The target is a bacterial acyl carrier protein.

Target sequence: MTEEMIRKVLERNGRLLTPATELAADADLYRAGLSSQASVSVMLALEESFDIEFPDQLLRKSTFASIDAIRAALTELGVE

Starting antibody Fv, numbered sequentially along each chain: VH: EVQLVQSGAEVKKPGASVKVSCKASGYTFTDYIMHWVRQAPGQGLEWIGGIIAWAGYAFYRRKFQGRVTMTADTSTSTVYMELSSLRSEDTAVYYCARTLLPSPKNLYYWGQGTLVTVSS VL: DVQVTQSPSSLSASVGDRVTITCRSSQSVTGKAGKNQLSWYLHKPGKAPQLLIYEVSNRASGVPDRFSGSGSGTDFTLTISSLQPEDFATYYCQQNQIRLITFGQGTKVEIK

Predicted starting complex, target first:
Amino acid sequence: MTEEMIRKVLERNGRLLTPATELAADADLYRAGLSSQASVSVMLALEESFDIEFPDQLLRKSTFASIDAIRAALTELGVE
Amino acid sequence: EVQLVQSGAEVKKPGASVKVSCKASGYTFTDYIMHWVRQAPGQGLEWIGGIIAWAGYAFYRRKFQGRVTMTADTSTSTVYMELSSLRSEDTAVYYCARTLLPSPKNLYYWGQGTLVTVSS
Amino acid sequence: DVQVTQSPSSLSASVGDRVTITCRSSQSVTGKAGKNQLSWYLHKPGKAPQLLIYEVSNRASGVPDRFSGSGSGTDFTLTISSLQPEDFATYYCQQNQIRLITFGQGTKVEIK
Repeated sequence: MTEEMIRKVLERNGRLLTPATELAADADLYRAGLSSQASVSVMLALEESFDIEFPDQLLRKSTFASIDAIRAALTELGVE
Repeated sequence: EVQLVQSGAEVKKPGASVKVSCKASGYTFTDYIMHWVRQAPGQGLEWIGGIIAWAGYAFYRRKFQGRVTMTADTSTSTVYMELSSLRSEDTAVYYCARTLLPSPKNLYYWGQGTLVTVSS
Repeated sequence: DVQVTQSPSSLSASVGDRVTITCRSSQSVTGKAGKNQLSWYLHKPGKAPQLLIYEVSNRASGVPDRFSGSGSGTDFTLTISSLQPEDFATYYCQQNQIRLITFGQGTKVEIK
């Protein structure tokens, strides 16, 4: 459920070279084509989709490095 | 040792733009948000905005939206703040500042300040 | 828009006095991301601001224990238990929300 929503956000906003449905949860999103600008778009879309605001300490590059990293950050914010 | 070294004082006319630099050293530049704060003569501290260095993503106080642009150059570990359409009210000392800990907005490290004077 | 108001705007005091400065925020500082997000700074002319207190009550590194912070909700207090000559300065509270920092207007502490 959470992972499915993350994949939808990445598909719509990530400009990835591979469909988000086909990426392994631990695959490196930057190697998959996630640019700095697309990372911001993904961040903002995640905030809207999950009704959250990322705190400054989670606005690190590593937070958006994989689907697993995004899910871990959302779990830290209380999203299941 | 964390150091933030700012560019020198500027004198500008109304309507011009100014670009202030802040060169960072002593830490991993891309791990932190850099903030900008100013103080006009006889006034209090005023937050202008911040930039997420790795992403080049800036966010601004609503008052400055449309007149301020912040950028980061990761190759030189330098952030820039450009303020356009200058008015006499923009005369101030401008500071860059970084947090001490991962907790946001605990501005512990400060640059030396850059005086920008706007006069006709 | 969060408004942050300090009281008083200025005060005169002697070395050794107890000084209390208050900070009132127009909105509760408890945000989605956690703890009360209120800090206190000291600022002297010609110098950069110095962080004194973060997260309401935690002293920053190197700050003497005569400085203490308290409060919750919308009302916060900085206390200097015994004013020293180096404490004559302007003090600012700072509220932060995610990607927003708001300073109070400042409180100038002057020698009597």

All structures and binding effects described here are computed, not measured.

## Variant 1

Heavy-chain Ile52Val with light-chain Ala33Tyr greatly strengthens predicted binding, and both edits are carried forward. Val52 packs against target Leu59, as isoleucine does. Whereas Ala33 only grazes target Pro55, the tyrosine reaches target Pro55, Gln57, Glu76 and Leu77. Elsewhere, light-chain Arg99 gains contacts with target Asp56 and Leu59, and heavy-chain Lys105 loses its salt bridge to that aspartate. The added aromatic surface is a plausible source of the gain, but neither edit is tested alone.

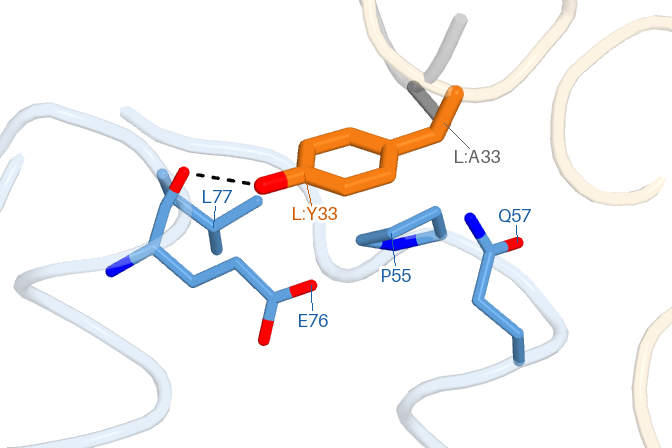
Light-chain Ala33Tyr beside target Pro55, Gln57, Glu76 and Leu77, with the old binder laid onto the new pose (old side chain gray, new orange, target blue). Here and below, any dashes link polar atoms that lie close in one sampled model; some don't hold up in repeat predictions, and the text doesn't count them.

## Variant 2

Light-chain Lys32Thr and Arg99Lys together push predicted binding downward. Thr32 gives up a marginal contact with target Glu76. Lys99 keeps the salt bridge to target Glu47 and the backbone hydrogen bond to target Asp56, but loses the hydrogen bond to the target Phe54 backbone and the packing against target Leu59. This suggests that charge alone does not replace arginine's branched guanidinium group, although Lys32Thr may contribute.

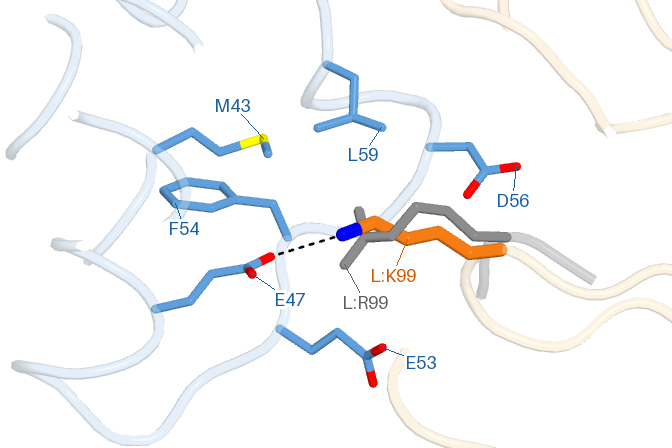
Light-chain Arg99Lys near target Glu47, Phe54, Asp56 and Leu59.

## Variant 3

After heavy-chain Trp54Phe and Pro104Asn, the binder is predicted to hold the target far more loosely than the current lead does. Phenylalanine retains tryptophan's contacts with target Arg60, Lys61 and Phe64, but not the packing against target Ser39 or the hydrogen bonds to target Ser36 and the Leu59 backbone. Its smaller ring has no hydrogen-bond donor. Asn104 only brushes target Gln57, against which proline packs. New contacts from heavy-chain Pro102 and Lys105, including a salt bridge to target Asp56, evidently do not compensate.

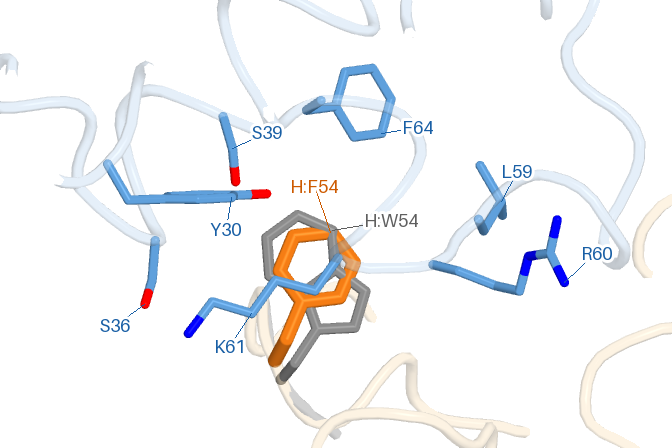
Heavy-chain Trp54Phe among target Ser36, Ser39, Leu59, Arg60, Lys61 and Phe64.

## Variant 4

There is reason to expect that heavy-chain Tyr57Ser makes binding much weaker. Tyrosine covers target Val40 and Met43, a hydrophobic patch on a helix. The serine variant cannot be placed reliably on the target, so its contacts are unknown, but such a short polar side chain probably leaves the patch uncovered.

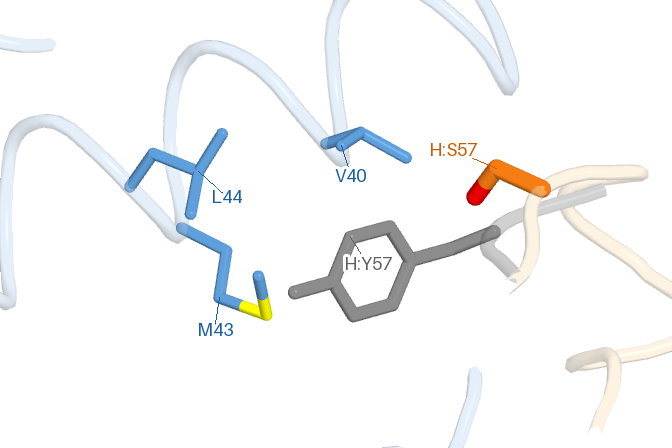
Heavy-chain Tyr57Ser laid onto the earlier pose, with target Val40, Met43 and Leu44.

## Variant 5

Next to the current lead, the variant with heavy-chain Ala55Ser and Asn106Gly is predicted to bind better, and both edits are kept. Ala55 lightly touches target Ser36 and Val40, and serine adds an equally light contact with target Ser39. Position 106 has no persistent target contact before or after. Heavy-chain Trp54 now also packs against target Tyr30, which may reflect a small loop adjustment, but the gain cannot be assigned to either edit.

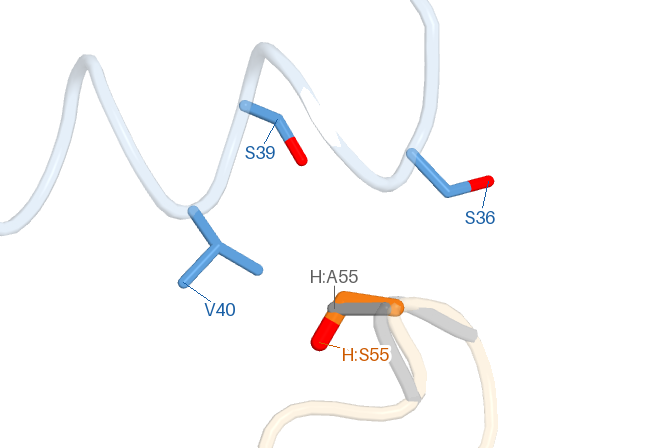
Heavy-chain Ala55Ser beside target Ser36, Ser39 and Val40.

## Variant 6

Heavy-chain Trp54Met, in CDR-H2, greatly weakens predicted binding. Tryptophan lies against target Tyr30, Ser39, Arg60, Lys61 and Phe64 and hydrogen-bonds to the target Leu59 backbone. With methionine, no dependable binding geometry emerges. A flexible hydrophobic chain apparently cannot stand in for the broad, rigid indole and its NH group.

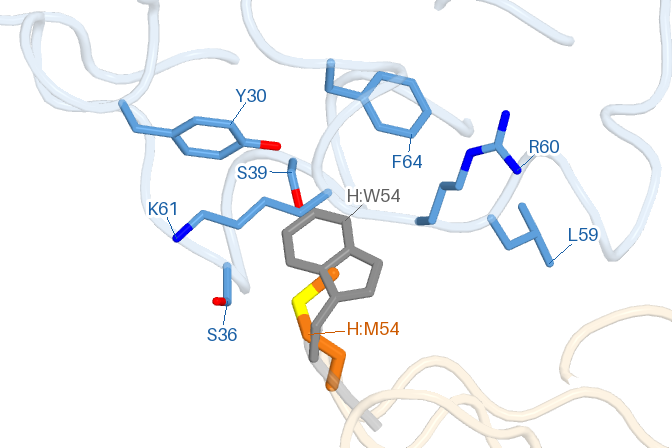
Heavy-chain Trp54Met among target Tyr30, Ser39, Leu59, Arg60, Lys61 and Phe64.

## Variant 7

Heavy-chain Trp54Lys and Tyr57His drive predicted binding sharply downward. The modelled complex is too uncertain to assign new contacts. Lysine would bring a positive charge close to target Arg60 and Lys61, while histidine would offer target Val40 and Met43 a smaller, more polar ring. Either could account for the loss.

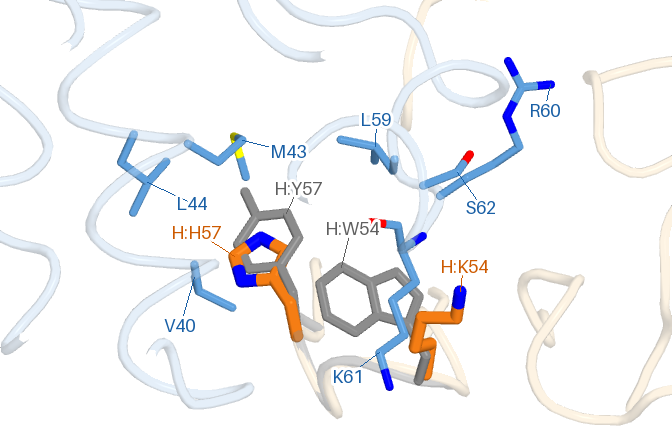
Heavy-chain Trp54Lys and Tyr57His laid onto the earlier pose, with target Val40, Met43, Leu59, Arg60 and Lys61.

## Variant 8

After heavy-chain Tyr57Trp, the binder is expected to hold the target more loosely than the current lead does. Tryptophan keeps the contacts with target Val40 and Met43 and extends to target Leu44 and Leu59. The contacts therefore do not explain the loss, and touching more of the target is no guarantee of a better fit.

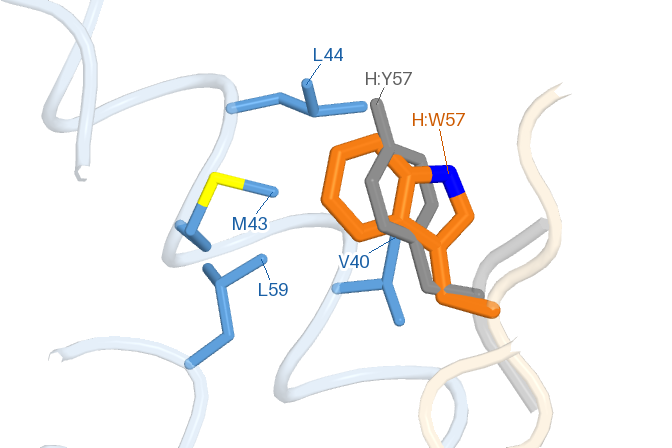
Heavy-chain Tyr57Trp beside target Val40, Met43, Leu44 and Leu59.

## Variant 9

Heavy-chain Trp54Ile with light-chain Arg99Lys is expected to make binding much weaker. No reliable arrangement of the complex is found. Isoleucine has neither the flat face that tryptophan presents to the target nor a side-chain donor for the target Leu59 backbone. Lysine may add to the cost by losing the same contacts as in variant 2.

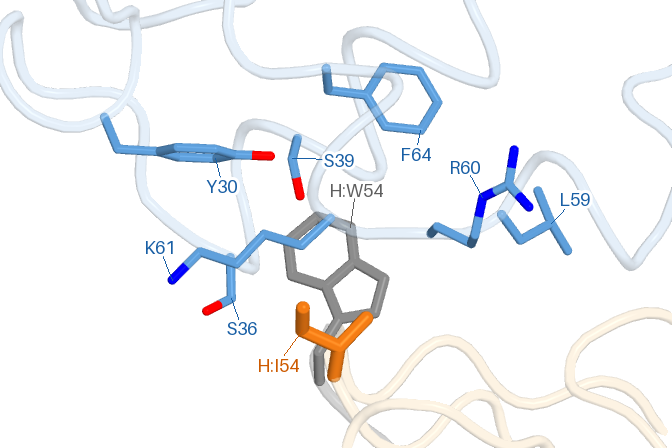
Heavy-chain Trp54Ile laid onto the earlier pose, with target Tyr30, Ser39, Leu59, Arg60, Lys61 and Phe64.

## Variant 10

Next to the current lead, the heavy-chain Val52Thr variant is predicted to bind worse. Both side chains pack against target Leu59, and the variant even adds contacts from heavy-chain Pro102 to target Arg60 and from light-chain Tyr33 to target Glu76. Threonine resembles valine in shape but exchanges a methyl for a hydroxyl, so the likely cost is a polar group placed against leucine.

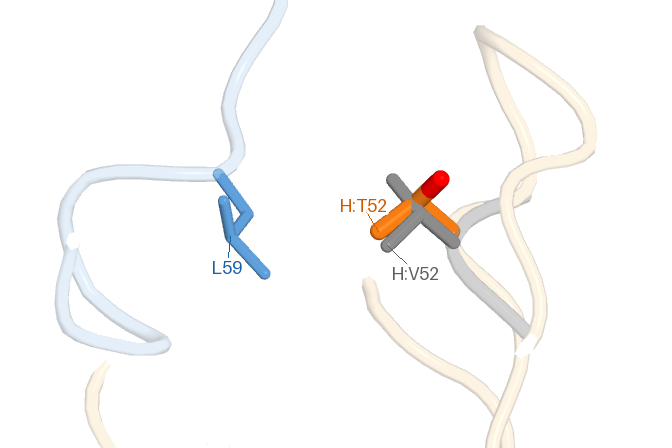
Heavy-chain Val52Thr beside target Leu59.

## Variant 11

Heavy-chain Ser55Lys with light-chain Arg99Leu greatly weakens predicted binding. The binder's position on the target becomes uncertain. Leucine cannot reproduce arginine's salt bridge to target Glu47 or its hydrogen bond to the target Phe54 backbone. The long lysine may also crowd target Ser36, Ser39 and Val40, which serine only skims.

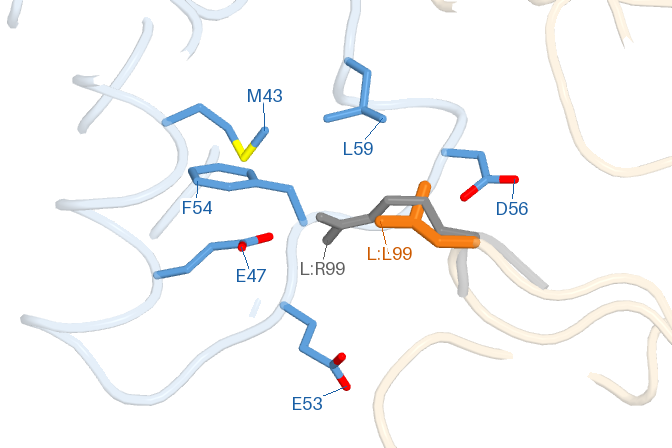
Light-chain Arg99Leu laid onto the earlier pose, with target Glu47, Phe54, Asp56 and Leu59.

## Variant 12

Light-chain Tyr33Arg and Ile98Val lower predicted binding. Tyr33 rests on target Pro55 and Leu77 in the current lead, whereas arginine makes no lasting contact. Ile98 meets target Glu53 and Pro55, and the shorter valine retains only the former. Both edits thus withdraw packing from target Pro55, a plausible shared cause of the decline.

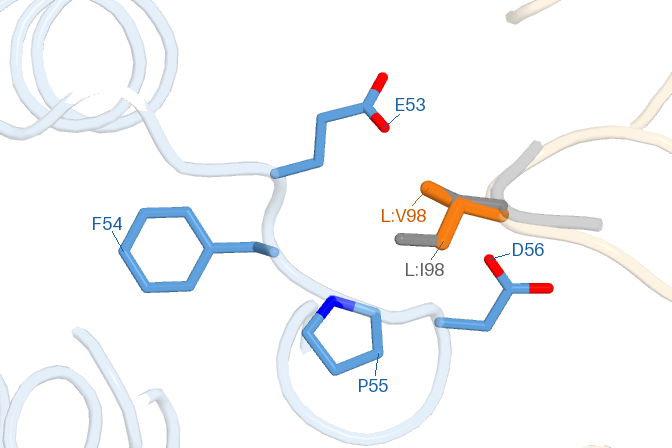
Light-chain Ile98Val beside target Glu53, Phe54, Pro55 and Asp56.

## Variant 13

After heavy-chain Val52Trp and light-chain Arg99Lys, the modelled hold on the target is looser than that of the current lead. Valine contacts only target Leu59, while Trp52 also hydrogen-bonds to that residue's backbone and reaches target Arg60 and Phe64. Heavy-chain Trp54 loses these same interactions, so the new ring appears to compete with it. Lys99 again keeps the salt bridge to target Glu47 but loses target Phe54 and Leu59. A new salt bridge from light-chain Lys32 to target Glu76 does not appear to offset these changes.

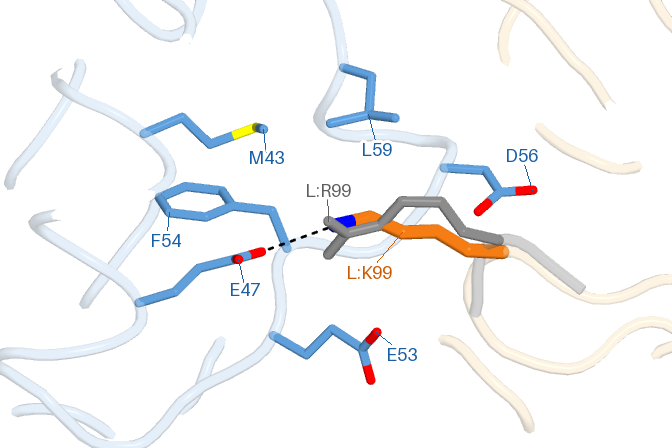
Light-chain Arg99Lys with target Met43, Glu47, Phe54, Asp56 and Leu59.

## Variant 14

There is reason to expect that heavy-chain Trp54Asp with light-chain Arg99Trp makes binding much weaker. The computation gives no trustworthy complex. Aspartate puts a small charged group where the indole packs broadly, and tryptophan at light-chain position 99 offers no positive charge to target Glu47. Both anchoring sites are probably disrupted.

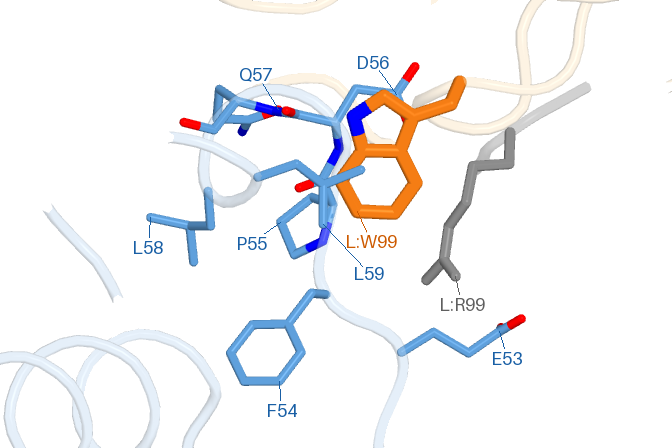
Light-chain Arg99Trp laid onto the earlier pose, with target Glu53 through Leu59.

## Variant 15

Compared with the current lead, the light-chain Arg99Tyr variant is predicted to bind far worse. Arginine engages target Glu47, Phe54, Asp56 and Leu59, and replacing it alone is enough to leave the binding mode unresolved. A neutral aromatic ring seems poorly suited to a site that presents a carboxylate and a backbone carbonyl.

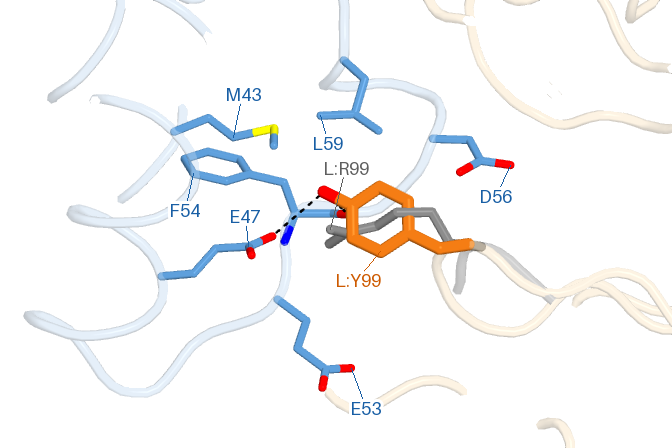
Light-chain Arg99Tyr near target Glu47, Phe54, Asp56 and Leu59.

## Variant 16

Light-chain Ile98Arg with Arg99Tyr, both in CDR-L3, greatly weakens predicted binding. The binder again has no well-defined placement. An arginine one position earlier does not rescue Arg99Tyr, which suggests that the charge must be precisely located. It also replaces the isoleucine that packs against target Glu53 and Pro55.

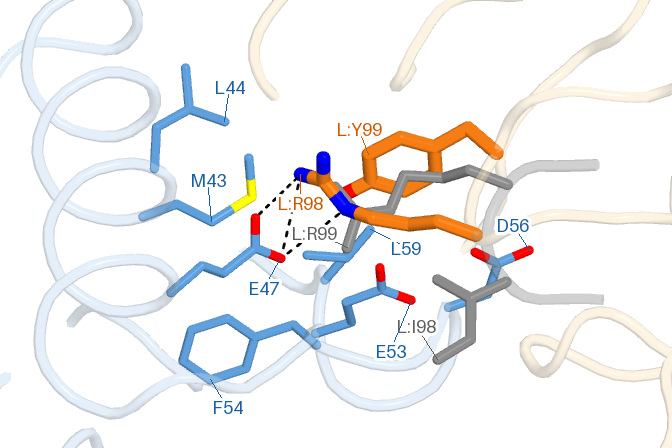
Light-chain Ile98Arg and Arg99Tyr near target Glu47, Glu53, Phe54, Asp56 and Leu59.

## Variant 17

Heavy-chain Tyr108Asp pushes predicted binding upward, and the edit is kept. Neither residue makes a stable contact with the target, so the effect is presumably indirect, perhaps through the conformation of CDR-H3. Heavy-chain Leu101 gains packing against target Leu59 and Arg60, and heavy-chain Tyr57 also reaches target Leu59, while light-chain Tyr33 loses target Leu77.

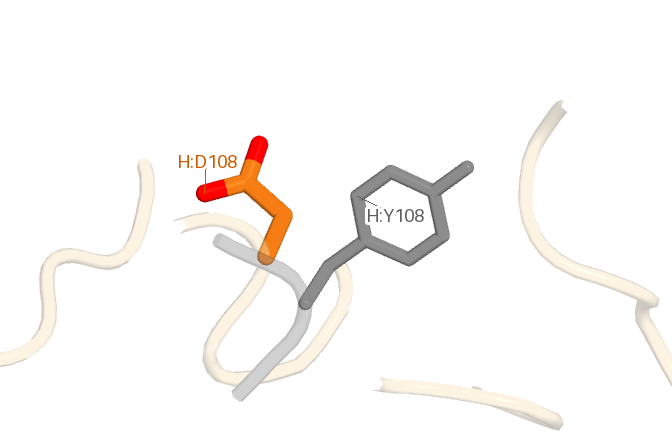
Heavy-chain Tyr108Asp, with no target residue close enough to be drawn.

## Final design and target preferences

Variant 17 is the best overall and is predicted to bind far better than the starting design, with a confidently modelled interface. It carries heavy-chain Ile52Val, Ala55Ser, Asn106Gly and Tyr108Asp, together with light-chain Ala33Tyr.

Final sequence: VH: EVQLVQSGAEVKKPGASVKVSCKASGYTFTDYIMHWVRQAPGQGLEWIGGIVAWSGYAFYRRKFQGRVTMTADTSTSTVYMELSSLRSEDTAVYYCARTLLPSPKGLDYWGQGTLVTVSS VL: DVQVTQSPSSLSASVGDRVTITCRSSQSVTGKYGKNQLSWYLHKPGKAPQLLIYEVSNRASGVPDRFSGSGSGTDFTLTISSLQPEDFATYYCQQNQIRLITFGQGTKVEIK

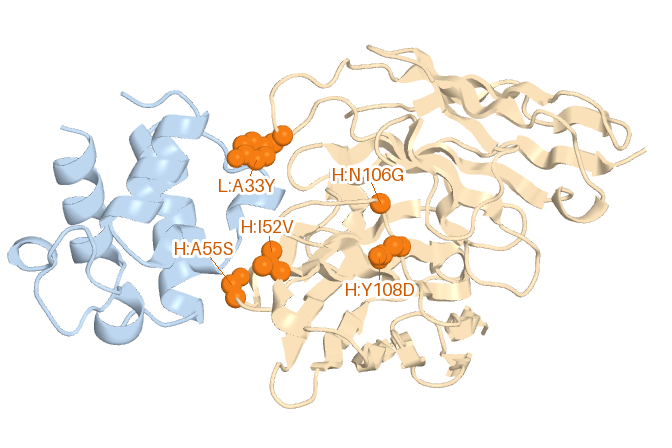
The whole final complex, with the target pale blue, the binder pale orange and the side chains that differ from the start as orange spheres.

The predictions favor three main anchors. Heavy-chain position 54 calls for tryptophan, which packs against target Ser39, Arg60, Lys61 and Phe64 and hydrogen-bonds to the target Leu59 backbone. Heavy-chain position 57 prefers tyrosine to either serine or tryptophan for covering target Val40, Met43, Leu44 and Leu59. Light-chain position 99 favors arginine, which links target Glu47 and the Phe54 backbone. Every variant with lysine there fares worse, though each also carries another edit.

Around these anchors, the predictions favor a compact nonpolar residue at heavy-chain position 52 against target Leu59, and light-chain Tyr33 and Ile98 around target Pro55. Heavy-chain Leu101, Pro102 and Pro104 add packing along target Gln57, Leu59 and Arg60, and a CDR-H3 edit outside the contact surface can help. The changes to avoid are replacing an anchor, adding polarity at heavy-chain position 52 and, more tentatively, uncovering target Pro55 or adding bulk that competes with heavy-chain Trp54.